Designing a minibinder against desulfoferrodoxin

How can a helical binder grip a surface made mostly of loops? This site on bacterial desulfoferrodoxin mixes glutamates and lysines with small nonpolar patches and exposed backbone. A partner must cover the nonpolar parts while compensating any polar groups it strips of water.

Target sequence: MVFYRCNKCGNFITFLEAKTACTPTCCGEPMTELTANTTDAAQEKHVPDVKIDGNKVTVKVGSVEHPMLEEHHISFIVLETTQGYQKKDLTVGAAPCAEFMLTEGEKPIAAYEYCNLHGLWKKDL

The starting minibinder has 67 residues and meets the site with two helices: ALTKIQQAMIEQIQILQIIKAKKQKKLASGKVTEREAKKLRRQIRDIEPQIARVTAQLLESLAETAA

In silico complex, binder last:
């Protein structure tokens, strides 16, 4: 999956179809493609920690729990699968964790999370 | 000796405790509006379970290392 963000308004997008050569614009400028696992921050707090039990996928951020404060938090978790993706919004003050259920024949590919200070992080499955 | 993961948990607890203490001090100062005080009380309430969960993670990790 590919994610983009507007540096001015904070719009956050992904493509429903495969990305083309065009770069999306927002607020009069090209959006910034977010590259996972590239910021200088603690990997143990940001790389998603994924547990798979049958068709249940539990994603925690991370092996050391990330803070969930208004000024510093995980905004959402995305689970990419062979059949699409599921996005779960997280709440400031709650644990940075989400559960996902897979259907018949659906396999997990990657888990993503976005930290408002430290960017996009990913665990390949 | 503490593992790198255990050290990170301790640092996280310390950071959260410092943030909580700063918010408590600001609330106790009497220099905030009622709207600000309500926000600070909610933020302090939200930090407490986070400290508790990371503390529980640390204790579980220490017990595993001792086993």
């Amino acid at each position: 999956m590919v994610f983009y963000r507007c540096n001015k308004c904070g719009n956050f997008i992904t493509f429903l179809e495969a990305k083309t050569a065009c770069t999306p614009t927002c607020c009069g400028e090209p959006m910034t493609e977010l590259t996972a696992n590239t910021t200088d921050a603690a990997q143990e707090k940001h790389v998603p920690d994924v547990k798979i039990d049958g068709n249940k996928v539990t994603v925690k951020v991370g092996s050391v729990e990330h803070p969930m404060l208004e000024e510093h938090h995980i905004s959402f978790i995305v689970l990419e699968t062979t059949q699409g993706y599921q996005k779960k919004d997280l709440t400031v003050g709650a644990a940075p964790c989400a559960e996902f259920m897979l259907t018949e024949g659906e396999k997990p590919i990657a888990a993503y999370e976005y930290c408002n200070l430290h960017g996009l992080w990913k665990k390949d499955l | 000796a503490l593992t790198k993961i255990q050290q990170a948990m301790i640092e996280q607890i310390q950071i959260l405790q410092i943030i909580k203490a700063k918010k408590q001090k600001k609330l106790a100062s009497g220099k905030v509006t009622e709207r600000e005080a309500k926000k600070l009380r909610r933020q302090i309430r939200d930090i407490e379970p986070q400290i508790a969960r990371v503390t529980a993670q640390l204790l579980e990790s220490l017990a595993e290392t001792a086993a």

Every structure and every effect on binding described here comes from computation, not experiment. Each variant is made from, and compared with, the best design so far, called the reference. Replacements are always in the binder.

1. R53Q, in helix 2, is predicted to be strongly deleterious. The original arginine lies against target E65 and A95 and forms a salt bridge with E65, whereas the variant cannot be placed reliably on the target. Glutamine is shorter and uncharged, so the loss probably reflects a need for reach, positive charge or both.

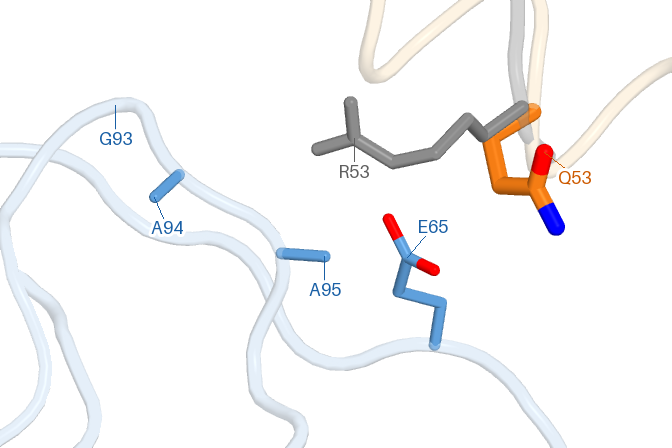
R53Q beside target E65, G93, A94 and A95, with the old side chain gray, the new one orange and target residues blue, as in all close-ups. Only one of the repeated predictions is pictured each time, with dashes for its possible hydrogen bonds; the text counts only contacts that most of the models share.

2. With Q57D, further along helix 2, predicted affinity rises. Glutamine hydrogen-bonds to the backbone of target S63 and E65; aspartate instead forms a salt bridge with target K60. That pairing apparently outweighs both the lost bonds and the nearby negative charge of E65. This variant becomes the reference.

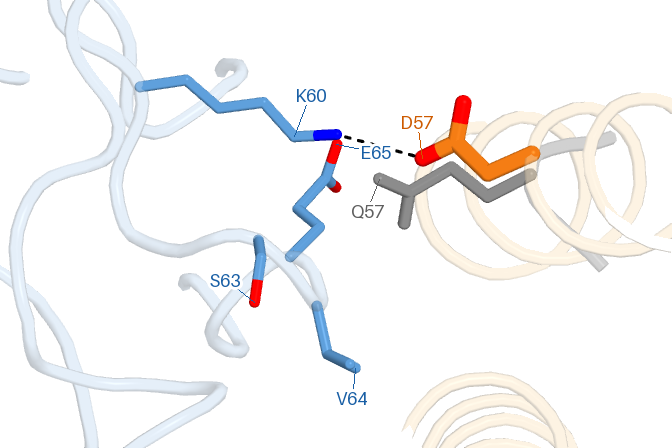
Q57D with target K60, S63, V64 and E65.

3. Combining I5L in helix 1 with K39Y and R53I in helix 2 makes the modelled interface deteriorate sharply. In the reference, I5 rests on target E44 and V64, while K39 and R53 pair with target E70 and E65. The variant has no dependable binding pose. Losing R53 could suffice, given variant 1, but the three effects cannot be separated.

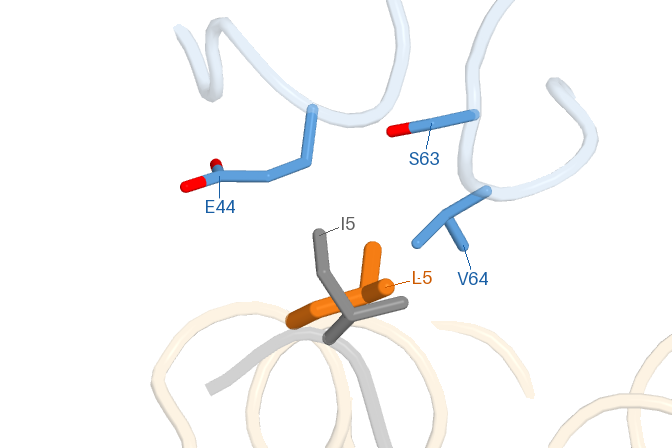
I5L with target E44, S63 and V64.

4. Predicted affinity falls steeply with Q50L and D57N, both in helix 2. Q50 lies against target M68 and hydrogen-bonds to its backbone, a bond leucine's side chain cannot make. Asparagine lacks the charge that pairs D57 with target K60. No trustworthy pose emerges, and either loss may contribute.

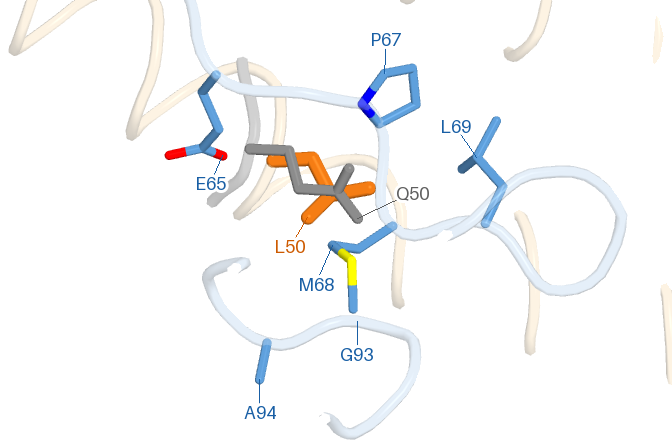
Q50L with target E65, P67, M68, L69, G93 and A94.

5. Together, I15E in helix 1 and K39R and V54I in helix 2 are predicted to be beneficial. Position 15 goes from grazing target K45 to forming a salt bridge with it, R39 keeps the bridge to target E70, and the larger I54 settles against target E65, which valine hardly reached. Binder Q12 loses its hydrogen bond to the E65 backbone. Charge pairing and fuller packing may both help, though neither is isolated. All three replacements enter the reference.

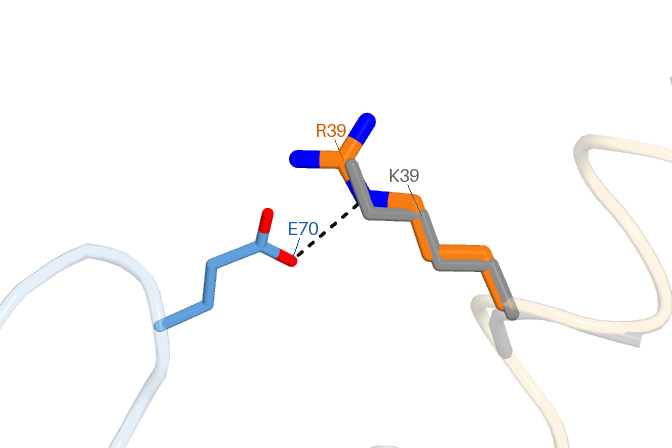
K39R with target E70.

6. The modelled interface deteriorates greatly with D46A and I47T, neighbors in helix 2. D46 sits against target G93 and I47 against target L69, but the smaller replacements only brush those partners. Binder Q12 regains its backbone bond and binder R42 pairs with target E70, yet these gains apparently cannot offset the looser packing.

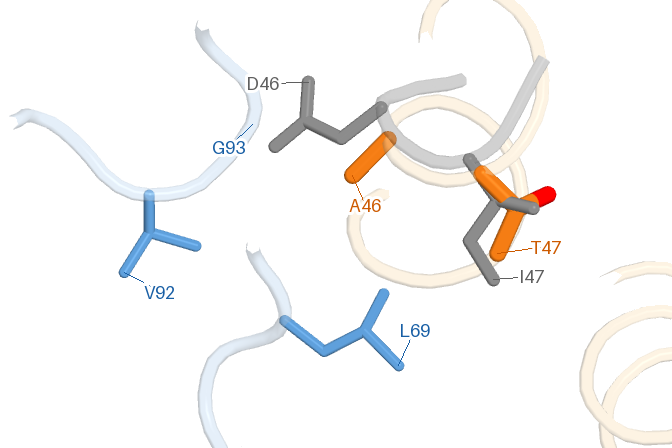
D46A and I47T with target L69, V92 and G93.

7. Q50V alone is predicted to be highly deleterious. Valine touches target E65 instead of packing and hydrogen-bonding at target M68. Elsewhere, binder Q12, L16 and R53 lose packing on target P67, L69 and E65, respectively, although binder K4 and I5 gain contacts. The spread of changes suggests that glutamine helps set the position of the whole binder.

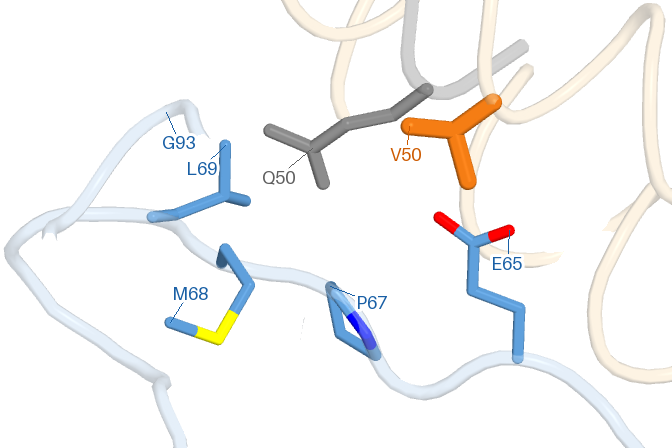
Q50V with target E65, P67, M68, L69 and G93.

8. Predicted affinity falls with I54Q in helix 2. Glutamine retains isoleucine's packing on target E65 and adds a hydrogen bond to it, but binder D57 loses its salt bridge with target K60. A new hydrogen bond must repay the cost of displacing water, and this one may also come at the expense of a better interaction nearby.

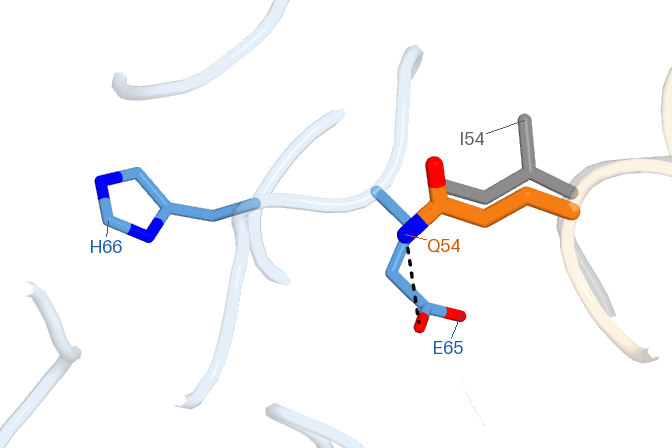
I54Q with target E65 and H66.

9. L16W, in helix 1, brings a large fall in predicted affinity. Leucine makes a nonpolar contact with target L69, while the tryptophan variant finds no convincing pose. The rigid indole ring is plausibly too bulky for this space.

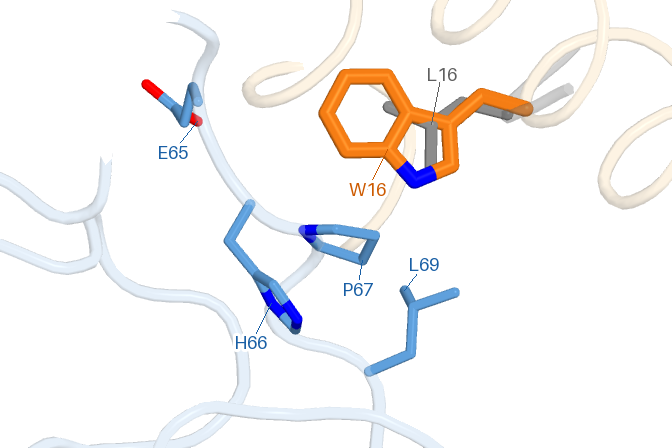
L16W with target E65, H66, P67 and L69.

10. The helix 2 pair R39D and D46E is predicted to be neutral. D39 gives up arginine's salt bridge with target E70 and has no lasting partner, while E46 lies against target G93 as aspartate did. The bridge thus seems dispensable, unless E46 compensates for it. The reference is unchanged.

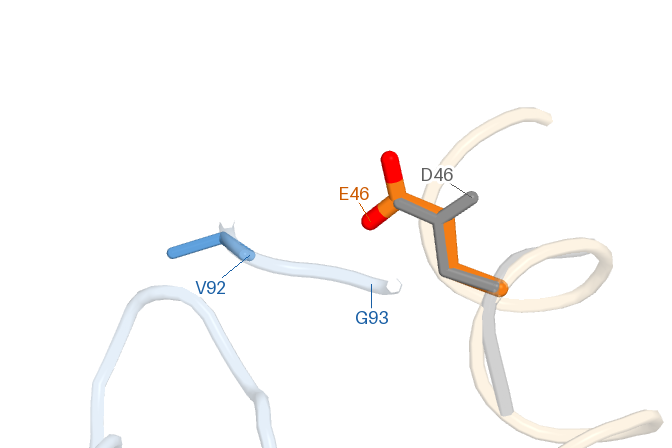
D46E with target V92 and G93.

11. With K23L in helix 1 and Q50S and R53Y in helix 2, the modelled interface deteriorates severely. The original residues supply a salt bridge to target E71, a hydrogen bond to the target M68 backbone and a salt bridge to target E65, respectively. The variant's placement is uncertain. Since single replacements at 50 and 53 were already damaging, this says little about K23.

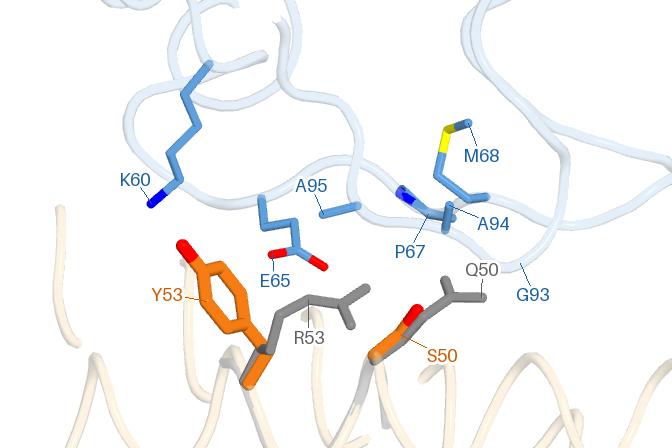
R53Y and Q50S, laid onto the earlier design's pose, with target K60, E65, P67, M68, G93, A94 and A95.

12. Q50Y with R53N is predicted to be strongly deleterious. Tyrosine reaches further than glutamine, covering target P67, M68 and L69 and hydrogen-bonding to the backbone of M68, G93 and A94. Asparagine offers target E65 only a hydrogen bond in place of arginine's salt bridge and packing. Contacts shift elsewhere too, with binder I5 leaving target V64 and binder Q12 losing its bond to target K45. Tyrosine's extra contacts do not explain the result; losing arginine might.

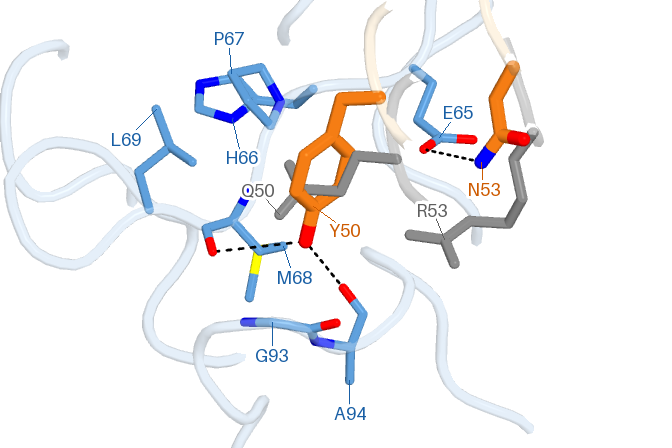
Q50Y and R53N with target E65, H66, P67, M68, L69, G93 and A94.

13. Predicted affinity falls when A8R in helix 1 accompanies I47L in helix 2. R8 adds a salt bridge to alanine's contact with target E44, and L47 still touches target L69. However, binder L16 and I19 lose contact with L69, and binder K23 no longer pairs with target E71. Either replacement may have nudged helix 1 away from this loop.

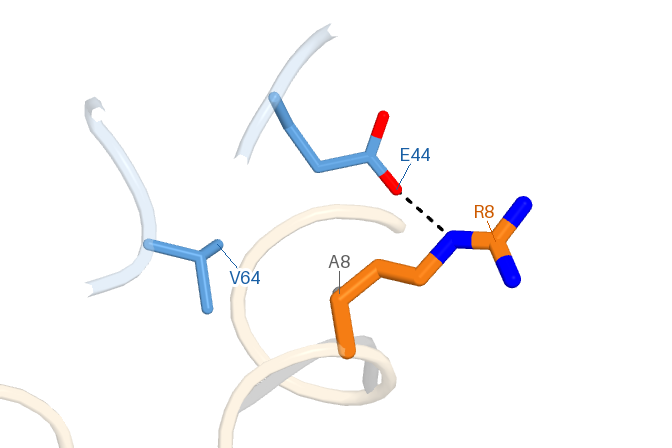
A8R with target E44 and V64.

14. M9L and Q12L in helix 1, with Q50E in helix 2, cause a steep fall in predicted affinity. In the reference, M9 covers target V64, Q12 hydrogen-bonds to target K45 and lies against K45 and P67, and Q50 bonds to the target M68 backbone. No reliable pose remains. L12 cannot make that hydrogen bond and E50, unlike glutamine, cannot donate one, but the blame cannot be apportioned.

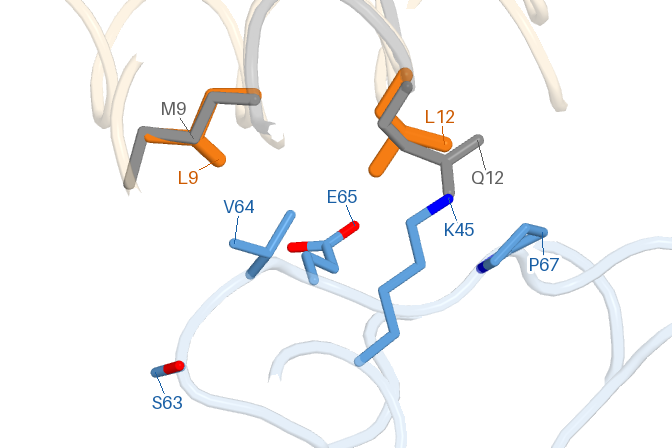
Q12L and M9L, laid onto the earlier design's pose, with target K45, S63, V64, E65 and P67.

15. The modelled interface improves with K4R and A8L, near the start of helix 1. K4 had no persistent partner, whereas R4 lies against target E44 and forms a salt bridge with it. L8 keeps alanine's contact with E44 and extends to target V64. Charge pairing beside added nonpolar coverage plausibly suits this mixed patch, though the shares are unknown. Both replacements join the reference.

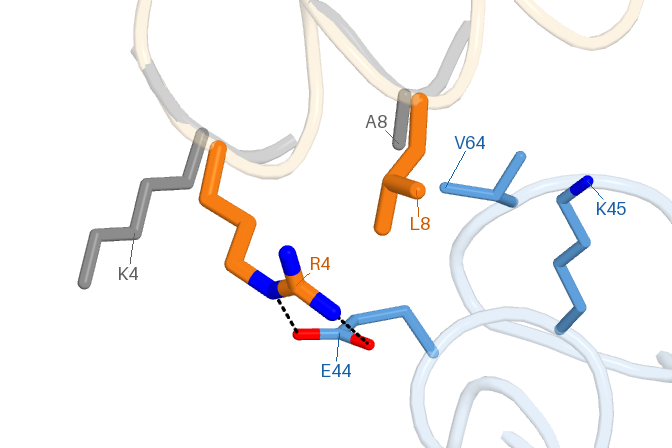
A8L and K4R with target E44, K45 and V64.

16. R39Q and R53W, both in helix 2, are predicted to be very deleterious. Q39 loses the salt bridge to target E70, which binder R42 takes up. W53 lies on target A94 and A95 but abandons E65, and binder L16 leaves target L69. Because variant 10 tolerated losing R39, position 53 is the likelier cause.

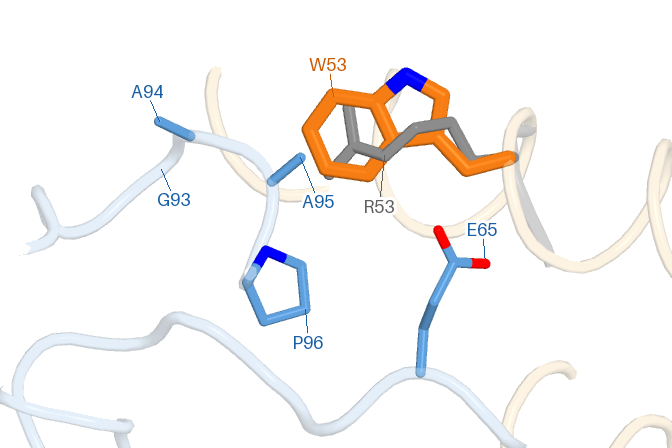
R53W with target E65, G93, A94, A95 and P96.

The best design overall is variant 15, carrying K4R, A8L, I15E, K39R, V54I and Q57D. Its interface is modelled with confidence, and its predicted binding is far better than that of the starting design.

Final sequence: ALTRIQQLMIEQIQELQIIKAKKQKKLASGKVTEREAKRLRRQIRDIEPQIARITADLLESLAETAA

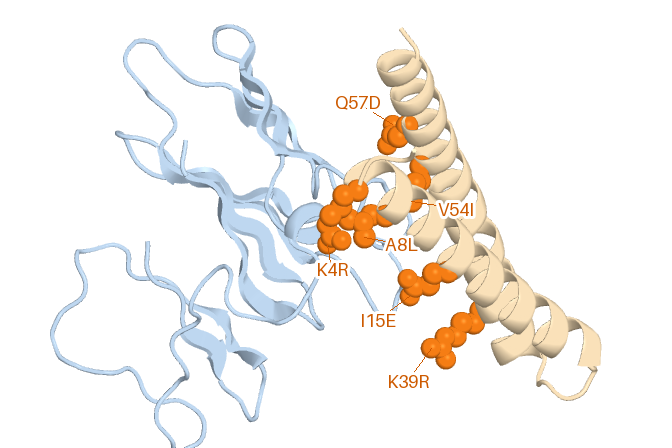
The final complex, with the target pale blue, the binder pale orange and side chains that differ from the start as orange spheres.

The predictions favor a binder anchored by two helix 2 residues: glutamine at 50, bonding to the target M68 backbone, and arginine at 53, pairing with target E65. Every variant altering either fared much worse, although only Q50V and R53Q were tested alone. Nearby, they favor aspartate at 57 for target K60 and isoleucine over glutamine at 54.

Around this center, the models favor moderately sized nonpolar side chains: binder I5, L8 and M9 over target V64, and binder L16 and I47 against target L69. Binder Q12 supplies a hydrogen bond to target K45, R4 pairs with target E44, and either aspartate or glutamate appears acceptable at 46. The salt bridge from position 39 seems less important, and those from binder E15 and K23 are not among the final design's contacts.

The predictions argue against tryptophan at 16, against shrinking 46 and 47 together, and against gaining a local polar contact at the cost of established ones elsewhere.